Engineer: A leucine on a loop, flanked by a proline and acidic residues, marks this site on small ribosomal subunit protein bS16 from Desulforudis audaxviator.

The target sequence is MAVKIRLKRMGAKRDPFYRIVVSDARSPRDGRFIEQIGYYDPLEEPARISVDEAKARVWLQQGAQMTETVRSLFKKSGVLERLGAERAEERG

The starting nanobody is QLQLVESGGGLVQAGGSMRLSCAASRNIEDDAMGWHRQAPGKQRELVAKILDDYTSYADSVKGRFTISRDNTKNTVYLQMNSLKVEDTAVYYCAAYDIELLKKYWGQGTQVTVSS

Analyst: Every structure and outcome here is a model's prediction, untested by experiment. That leucine is the target's Leu43. Numbering runs sequentially along each chain, without an antibody scheme.

Engineer: The binder's Tyr54, in CDR2, lies along target residues Lys13 to Pro16 and hydrogen-bonds to Asp15. Does Tyr54→Phe improve binding, or is it a liability?

Analyst: It improves predicted binding and becomes the current lead. The ring shifts to the target's Met10, Gly11 and Ala12, suggesting that the hydroxyl's bonds are dispensable.

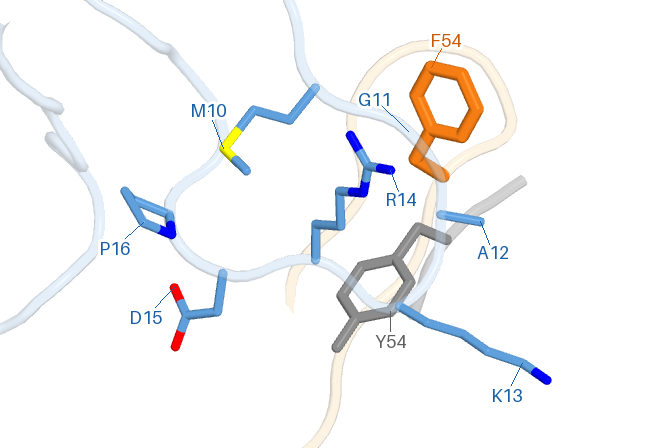
Tyr54→Phe beside target residues Met10 to Pro16, with the old side chain gray, the new one orange and the target blue. Only one of the repeated predictions is pictured each time, with dashes for its possible hydrogen bonds; the discussion ignores those that don't recur across predictions.

Engineer: Ala32 in CDR1 touches the target's Phe17 and Leu43, and Ile98 in CDR3 its Leu7 and Tyr18. Tell me whether Ala32→Leu/Ile98→Ser affects binding.

Analyst: It doesn't appear to in the predictions, so the lead stays. Leucine reaches the target's Pro16, Tyr18, Pro42 and Leu43, while serine loses Leu7. A gain and a loss may cancel.

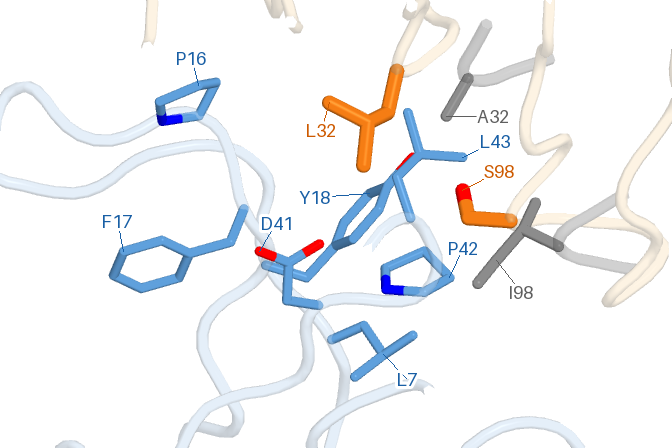
Ala32→Leu/Ile98→Ser with target Leu7, Pro16, Tyr18 and Leu43.

Engineer: In CDR3, Tyr96 hydrogen-bonds to the target's Tyr40 and rests against it and Pro42; Glu99 has no lasting contact. Is Tyr96→Phe/Glu99→Ala harmful or helpful?

Analyst: Helpful, by prediction, and both carry forward. Phenylalanine gives up the hydrogen bond but adds the target's Tyr18. That aromatic patch may suit it, though neither substitution can be credited alone.

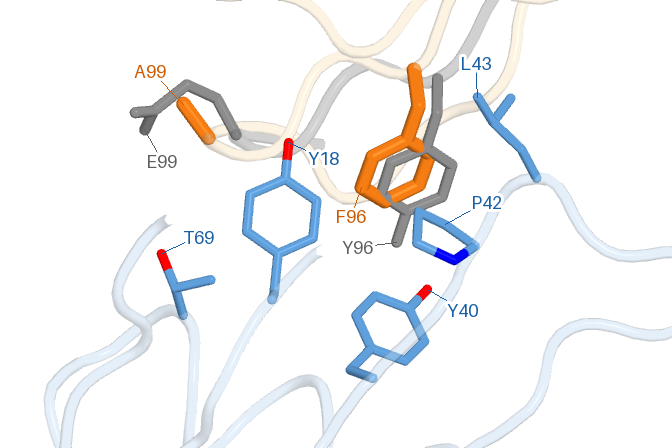
Tyr96→Phe/Glu99→Ala with target Tyr18, Tyr40 and Pro42.

Engineer: The binder's Ala32 now touches only the target's Leu43. Say whether Ala32→Glu hurts or helps.

Analyst: It hurts predicted binding badly. No reliable pose emerges, perhaps because a carboxylate is costly to bury against a nonpolar surface.

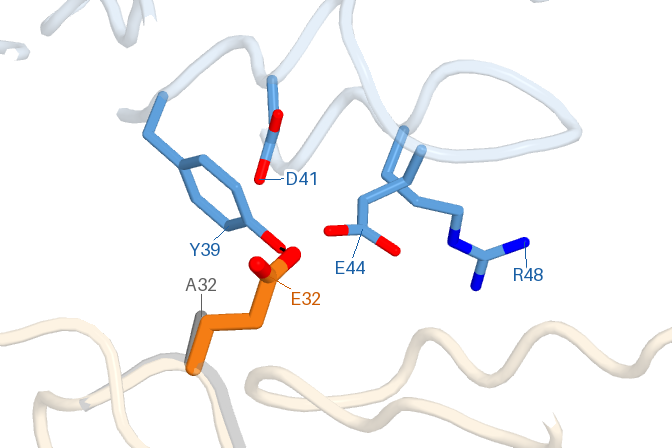
Ala32→Glu, binders overlaid, with target Tyr39, Asp41, Glu44 and Arg48.

Engineer: Asp52 in CDR2 forms a salt bridge with the target's Arg9. Does Asp52→Tyr improve binding, or is it a liability?

Analyst: It's probably a liability in the model, and isn't kept. Tyrosine still touches Arg9 but cannot pair with its charge, which may be the cost.

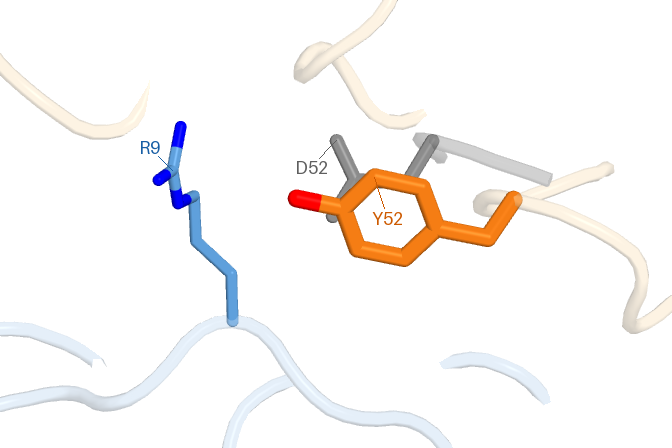
Asp52→Tyr beside target Arg9.

Engineer: Leu101 in CDR3 rests on the target's helical Thr69, Ser72 and Leu73. Tell me whether Leu101→Gln affects binding.

Analyst: It seems to: predicted binding weakens. Glutamine hydrogen-bonds to the target's Ser72, Lys76 and Thr69 backbone but leaves Leu73. Those bonds apparently don't repay the lost hydrophobic contact.

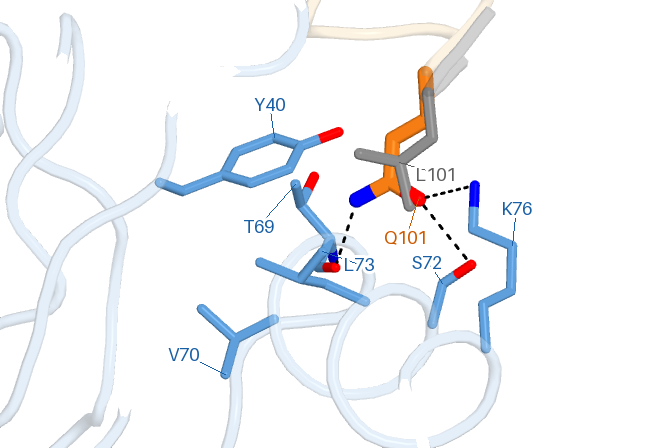
Leu101→Gln with target Thr69, Ser72, Leu73 and Lys76.

Engineer: The binder's Ala32 meets the target's Leu43, and Phe54 its Met10 and Gly11. Is Ala32→Leu/Phe54→Gly harmful or helpful?

Analyst: Helpful, as modelled, making this the current lead. Leucine spans the target's Pro16, Tyr18, Pro42 and Leu43, while glycine only grazes Lys13, Arg14 and Pro16. Fuller nonpolar packing is a plausible reason, but removing the ring may also contribute.

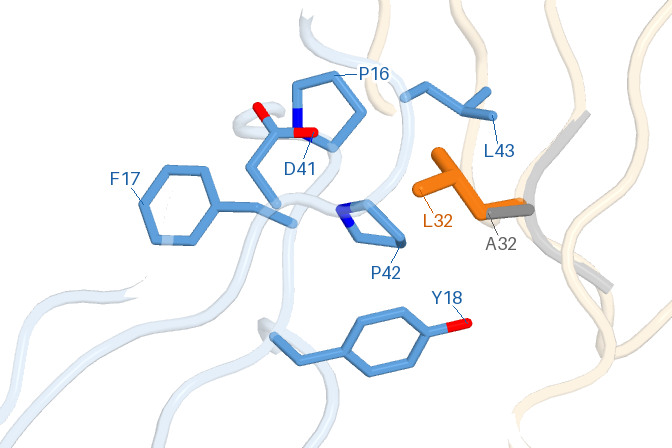
Ala32→Leu among target Pro16, Tyr18, Pro42 and Leu43.

Engineer: The binder's Phe96 contacts the target's Tyr18, Tyr40 and Pro42, and Ile98 its Leu7 and Tyr18. Say whether Phe96→Tyr/Ile98→Leu hurts or helps.

Analyst: Neither, by prediction, so the lead stands. Tyrosine trades the target's Tyr18 for a hydrogen bond to Tyr40, and leucine adds Thr69. These similar side chains seem to do similar work.

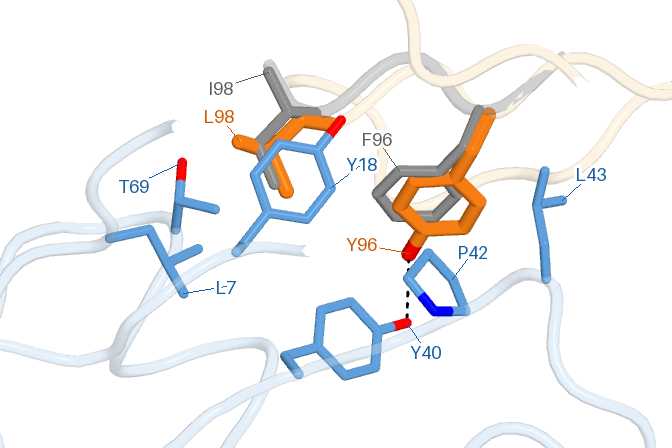
Phe96→Tyr/Ile98→Leu with target Leu7, Tyr18, Tyr40 and Thr69.

Engineer: The binder's Leu32 covers the target's Pro16, Tyr18, Pro42 and Leu43, while Leu100 in CDR3 has no stable partner. Does Leu32→Phe/Leu100→Thr improve binding, or is it a liability?

Analyst: Neither; it's predicted to be neutral and isn't adopted. The ring adds the target's Phe17 and Asp41, and threonine stays unengaged. Leucine may already fill this patch adequately.

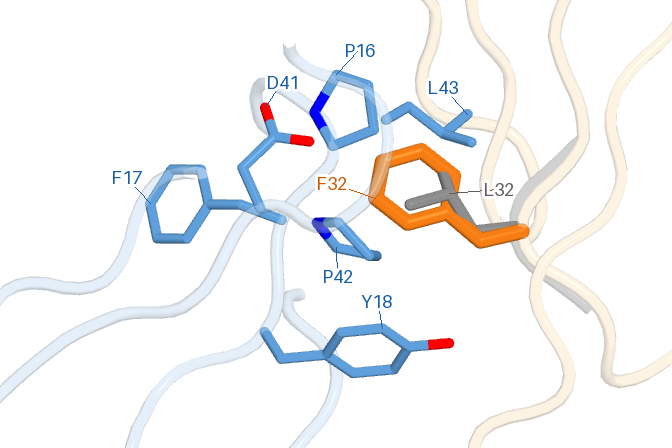
Leu32→Phe with target Pro16 to Tyr18 and Asp41 to Leu43.

Engineer: Asp31 in CDR1 makes no persistent contact, and Gly54 skims the target's Lys13, Arg14 and Pro16. Tell me whether Asp31→Ile/Gly54→Ser affects binding.

Analyst: It seems to: computed binding weakens. Serine touches the target's Pro16 and hydrogen-bonds to the backbone of Gly11 and Arg14; isoleucine finds no partner. The binder's Leu32 and His36 lose the target's Tyr18 and Glu45, respectively, which may outweigh those bonds. Either substitution could be responsible.

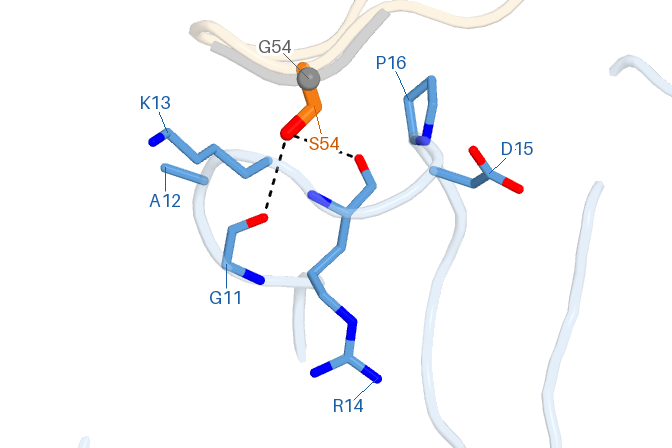
Gly54→Ser beside target residues Gly11 to Pro16.

Engineer: Lys49 in CDR2 lies against the target's Pro16 and forms salt bridges with Asp41 and Glu44. Is Lys49→Tyr harmful or helpful?

Analyst: Very harmful, the predictions say. The binder finds no convincing placement, plausibly because a bulky neutral ring cannot satisfy two carboxylates.

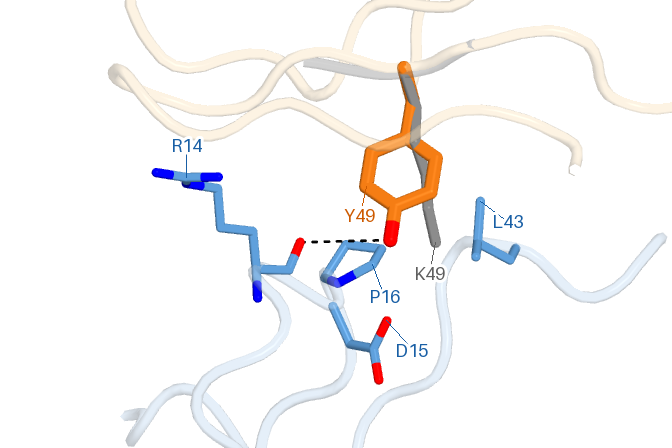
Lys49→Tyr, binders overlaid, with target Arg14, Asp15, Pro16 and Leu43.

Engineer: Asp30 in CDR1 pairs with the target's Arg9, and Phe96 meets its Tyr18, Tyr40 and Pro42. Say whether Asp30→Ser/Phe96→Tyr hurts or helps.

Analyst: Neither, as computed, and the lead is unchanged. Serine's backbone hydrogen-bonds to the target's Arg9, and tyrosine bonds to Tyr40. The binder's remaining Asp52 may be enough to meet the arginine's charge.

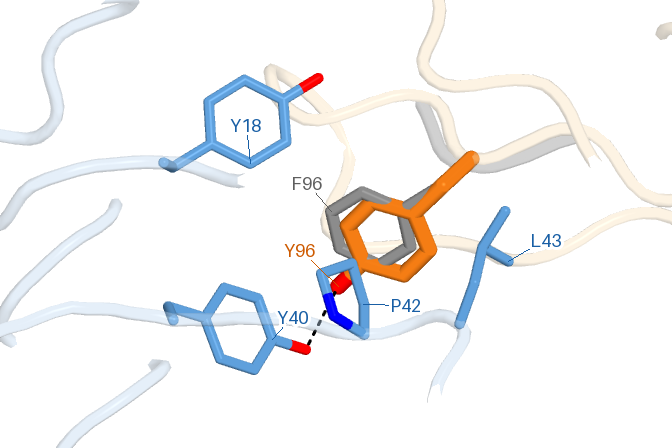
Phe96→Tyr with target Tyr18, Tyr40 and Pro42.

Engineer: In CDR1, Glu29 just brushes the target's Arg9, and Gly34 its Leu43. Does Glu29→Trp/Gly34→Tyr improve binding, or is it a liability?

Analyst: It's a severe predicted liability. With no trustworthy pose, contacts can't explain it, though either large ring might crowd the interface.

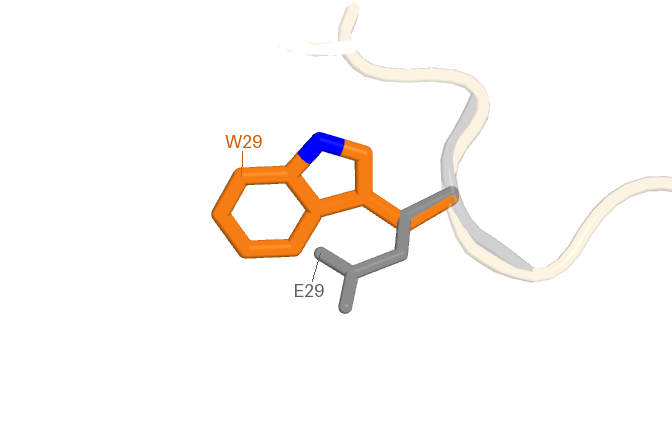
Glu29→Trp, binders overlaid, with no target residue near enough to draw.

Engineer: Take the binder's Gly34 alone, with its faint contact to the target's Leu43. Tell me whether Gly34→Phe affects binding.

Analyst: It seems to: modelled binding weakens sharply. The ring reaches the target's Pro42 and Leu43, but the binder's Leu32 and framework His36 both lose Leu43, including the histidine's hydrogen bond to its backbone. Glycine probably leaves the room that leucine needs, which would fit the previous design too.

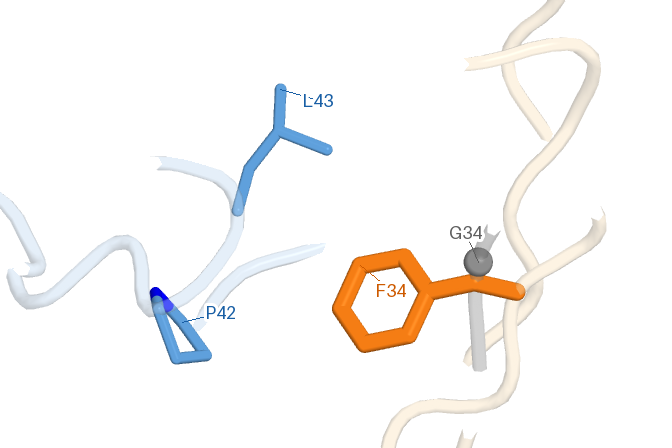
Gly34→Phe beside target Pro42 and Leu43.

Engineer: The binder's Lys49 bridges the target's Asp41 and Glu44 beside Pro16, and Gly54 lightly touches its Lys13 loop. Is Lys49→Arg/Gly54→Asp harmful or helpful?

Analyst: Harmful, by prediction. Arginine keeps lysine's contacts, while aspartate touches the target's Ala12 and bonds to the Lys13 backbone. As with tyrosine and serine, a polar group at binder position 54 may be unfavorable, but arginine's bulk could also matter.

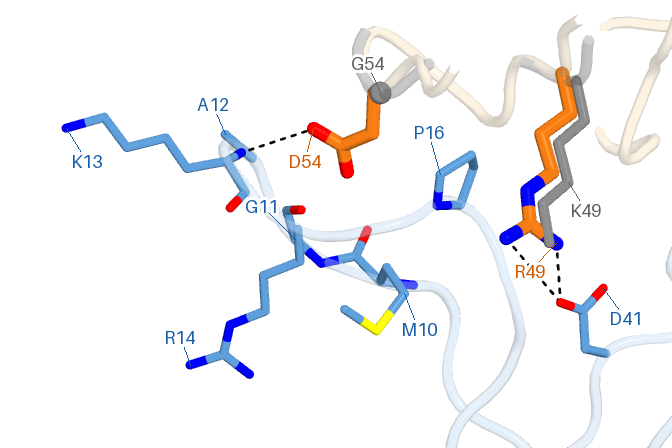
Lys49→Arg/Gly54→Asp with target Ala12, Lys13, Pro16 and Asp41.

Engineer: Thr55 in CDR2 grazes the target's Arg14 and Pro16, and Phe96 sits on its Tyr18, Tyr40 and Pro42. Say whether Thr55→Trp/Phe96→Trp hurts or helps.

Analyst: It hurts greatly in the model. Trp96 keeps the same partners, and Trp55 touches the target's Lys13 and bonds backbone to backbone with Arg14. The target's Glu45 loses bonds to the binder's His36 and Arg44, so added bulk may shift the fit, though which ring matters is unclear.

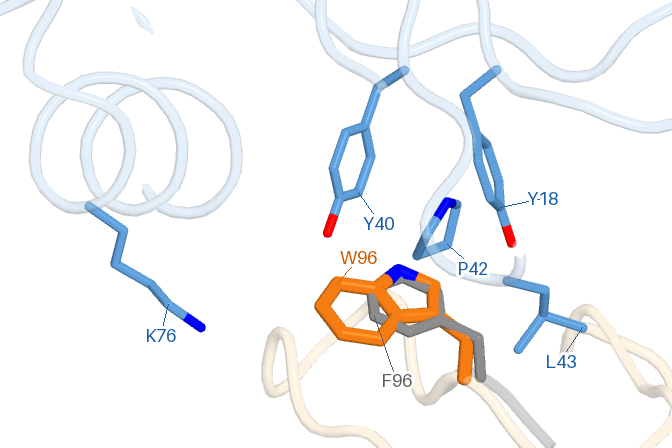
Phe96→Trp with target Tyr18, Tyr40 and Pro42.

Engineer: The binder's Leu32 spans the target's Pro16, Tyr18, Pro42 and Leu43, and Ile98 its Leu7 and Tyr18. Does Leu32→Phe/Ile98→Ala improve binding, or is it a liability?

Analyst: Neither; expected binding is about level, and the lead holds. Phenylalanine gains the target's Phe17 while alanine gives up Leu7. Both changes may be minor, or they may offset each other.

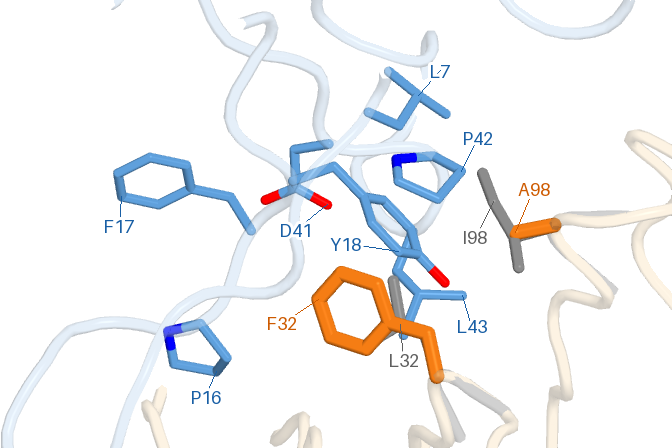
Leu32→Phe/Ile98→Ala with target Leu7, Phe17, Tyr18 and Leu43.

Engineer: The binder's Asp52 still pairs with the target's Arg9. Tell me whether Asp52→Glu affects binding.

Analyst: It doesn't appear to in the predictions, so aspartate stays. Glutamate preserves the salt bridge, suggesting that charge matters more here than length.

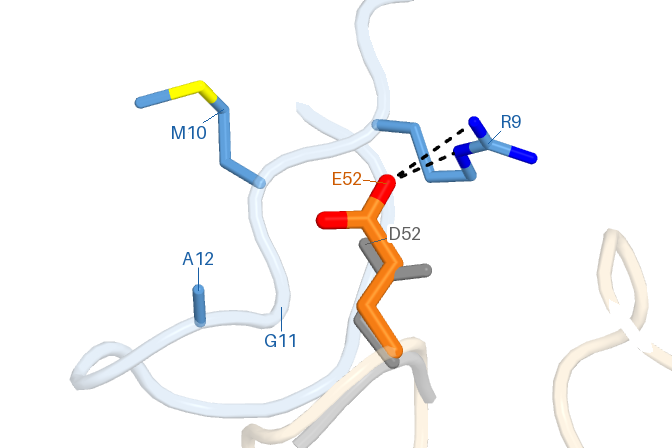
Asp52→Glu beside target residues Arg9 to Ala12.

Engineer: Which design is best overall?

Analyst: The one carrying Ala32→Leu/Tyr54→Gly/Tyr96→Phe/Glu99→Ala. It is predicted to bind far better than the start, with moderate confidence in its interface.

Its sequence is QLQLVESGGGLVQAGGSMRLSCAASRNIEDDLMGWHRQAPGKQRELVAKILDDGTSYADSVKGRFTISRDNTKNTVYLQMNSLKVEDTAVYYCAAFDIALLKKYWGQGTQVTVSS

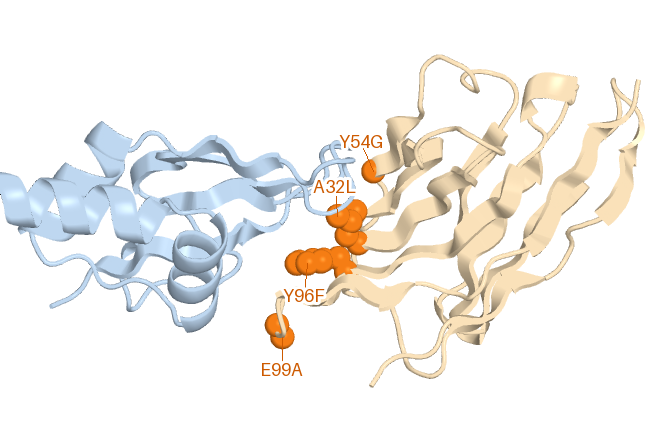
The final complex, target pale blue and binder pale orange, with side chains that differ from the start as orange spheres.

Engineer: What does this target want from a binder?

Analyst: The predictions favor nonpolar cover over the target's Pro16, Tyr18, Tyr40, Pro42 and Leu43, from leucine or phenylalanine at binder position 32 and phenylalanine or tyrosine at 96. They also favor the binder's Leu101 against the helix, and Gly34 leaving space for the target's Leu43, whose backbone bonds to the binder's His36. Around that core they prefer matched charges: Lys49 for the target's Asp41 and Glu44, and probably an acid at binder position 52 for its Arg9.

Binder positions 30 and 98 look tolerant, and glycine serves at 54, though all on the evidence of paired substitutions. The predictions argue against an acid at 32, a ring at 34 or 49, glutamine at 101, tryptophans at 55 and 96 together and, less certainly, a polar side chain at 54.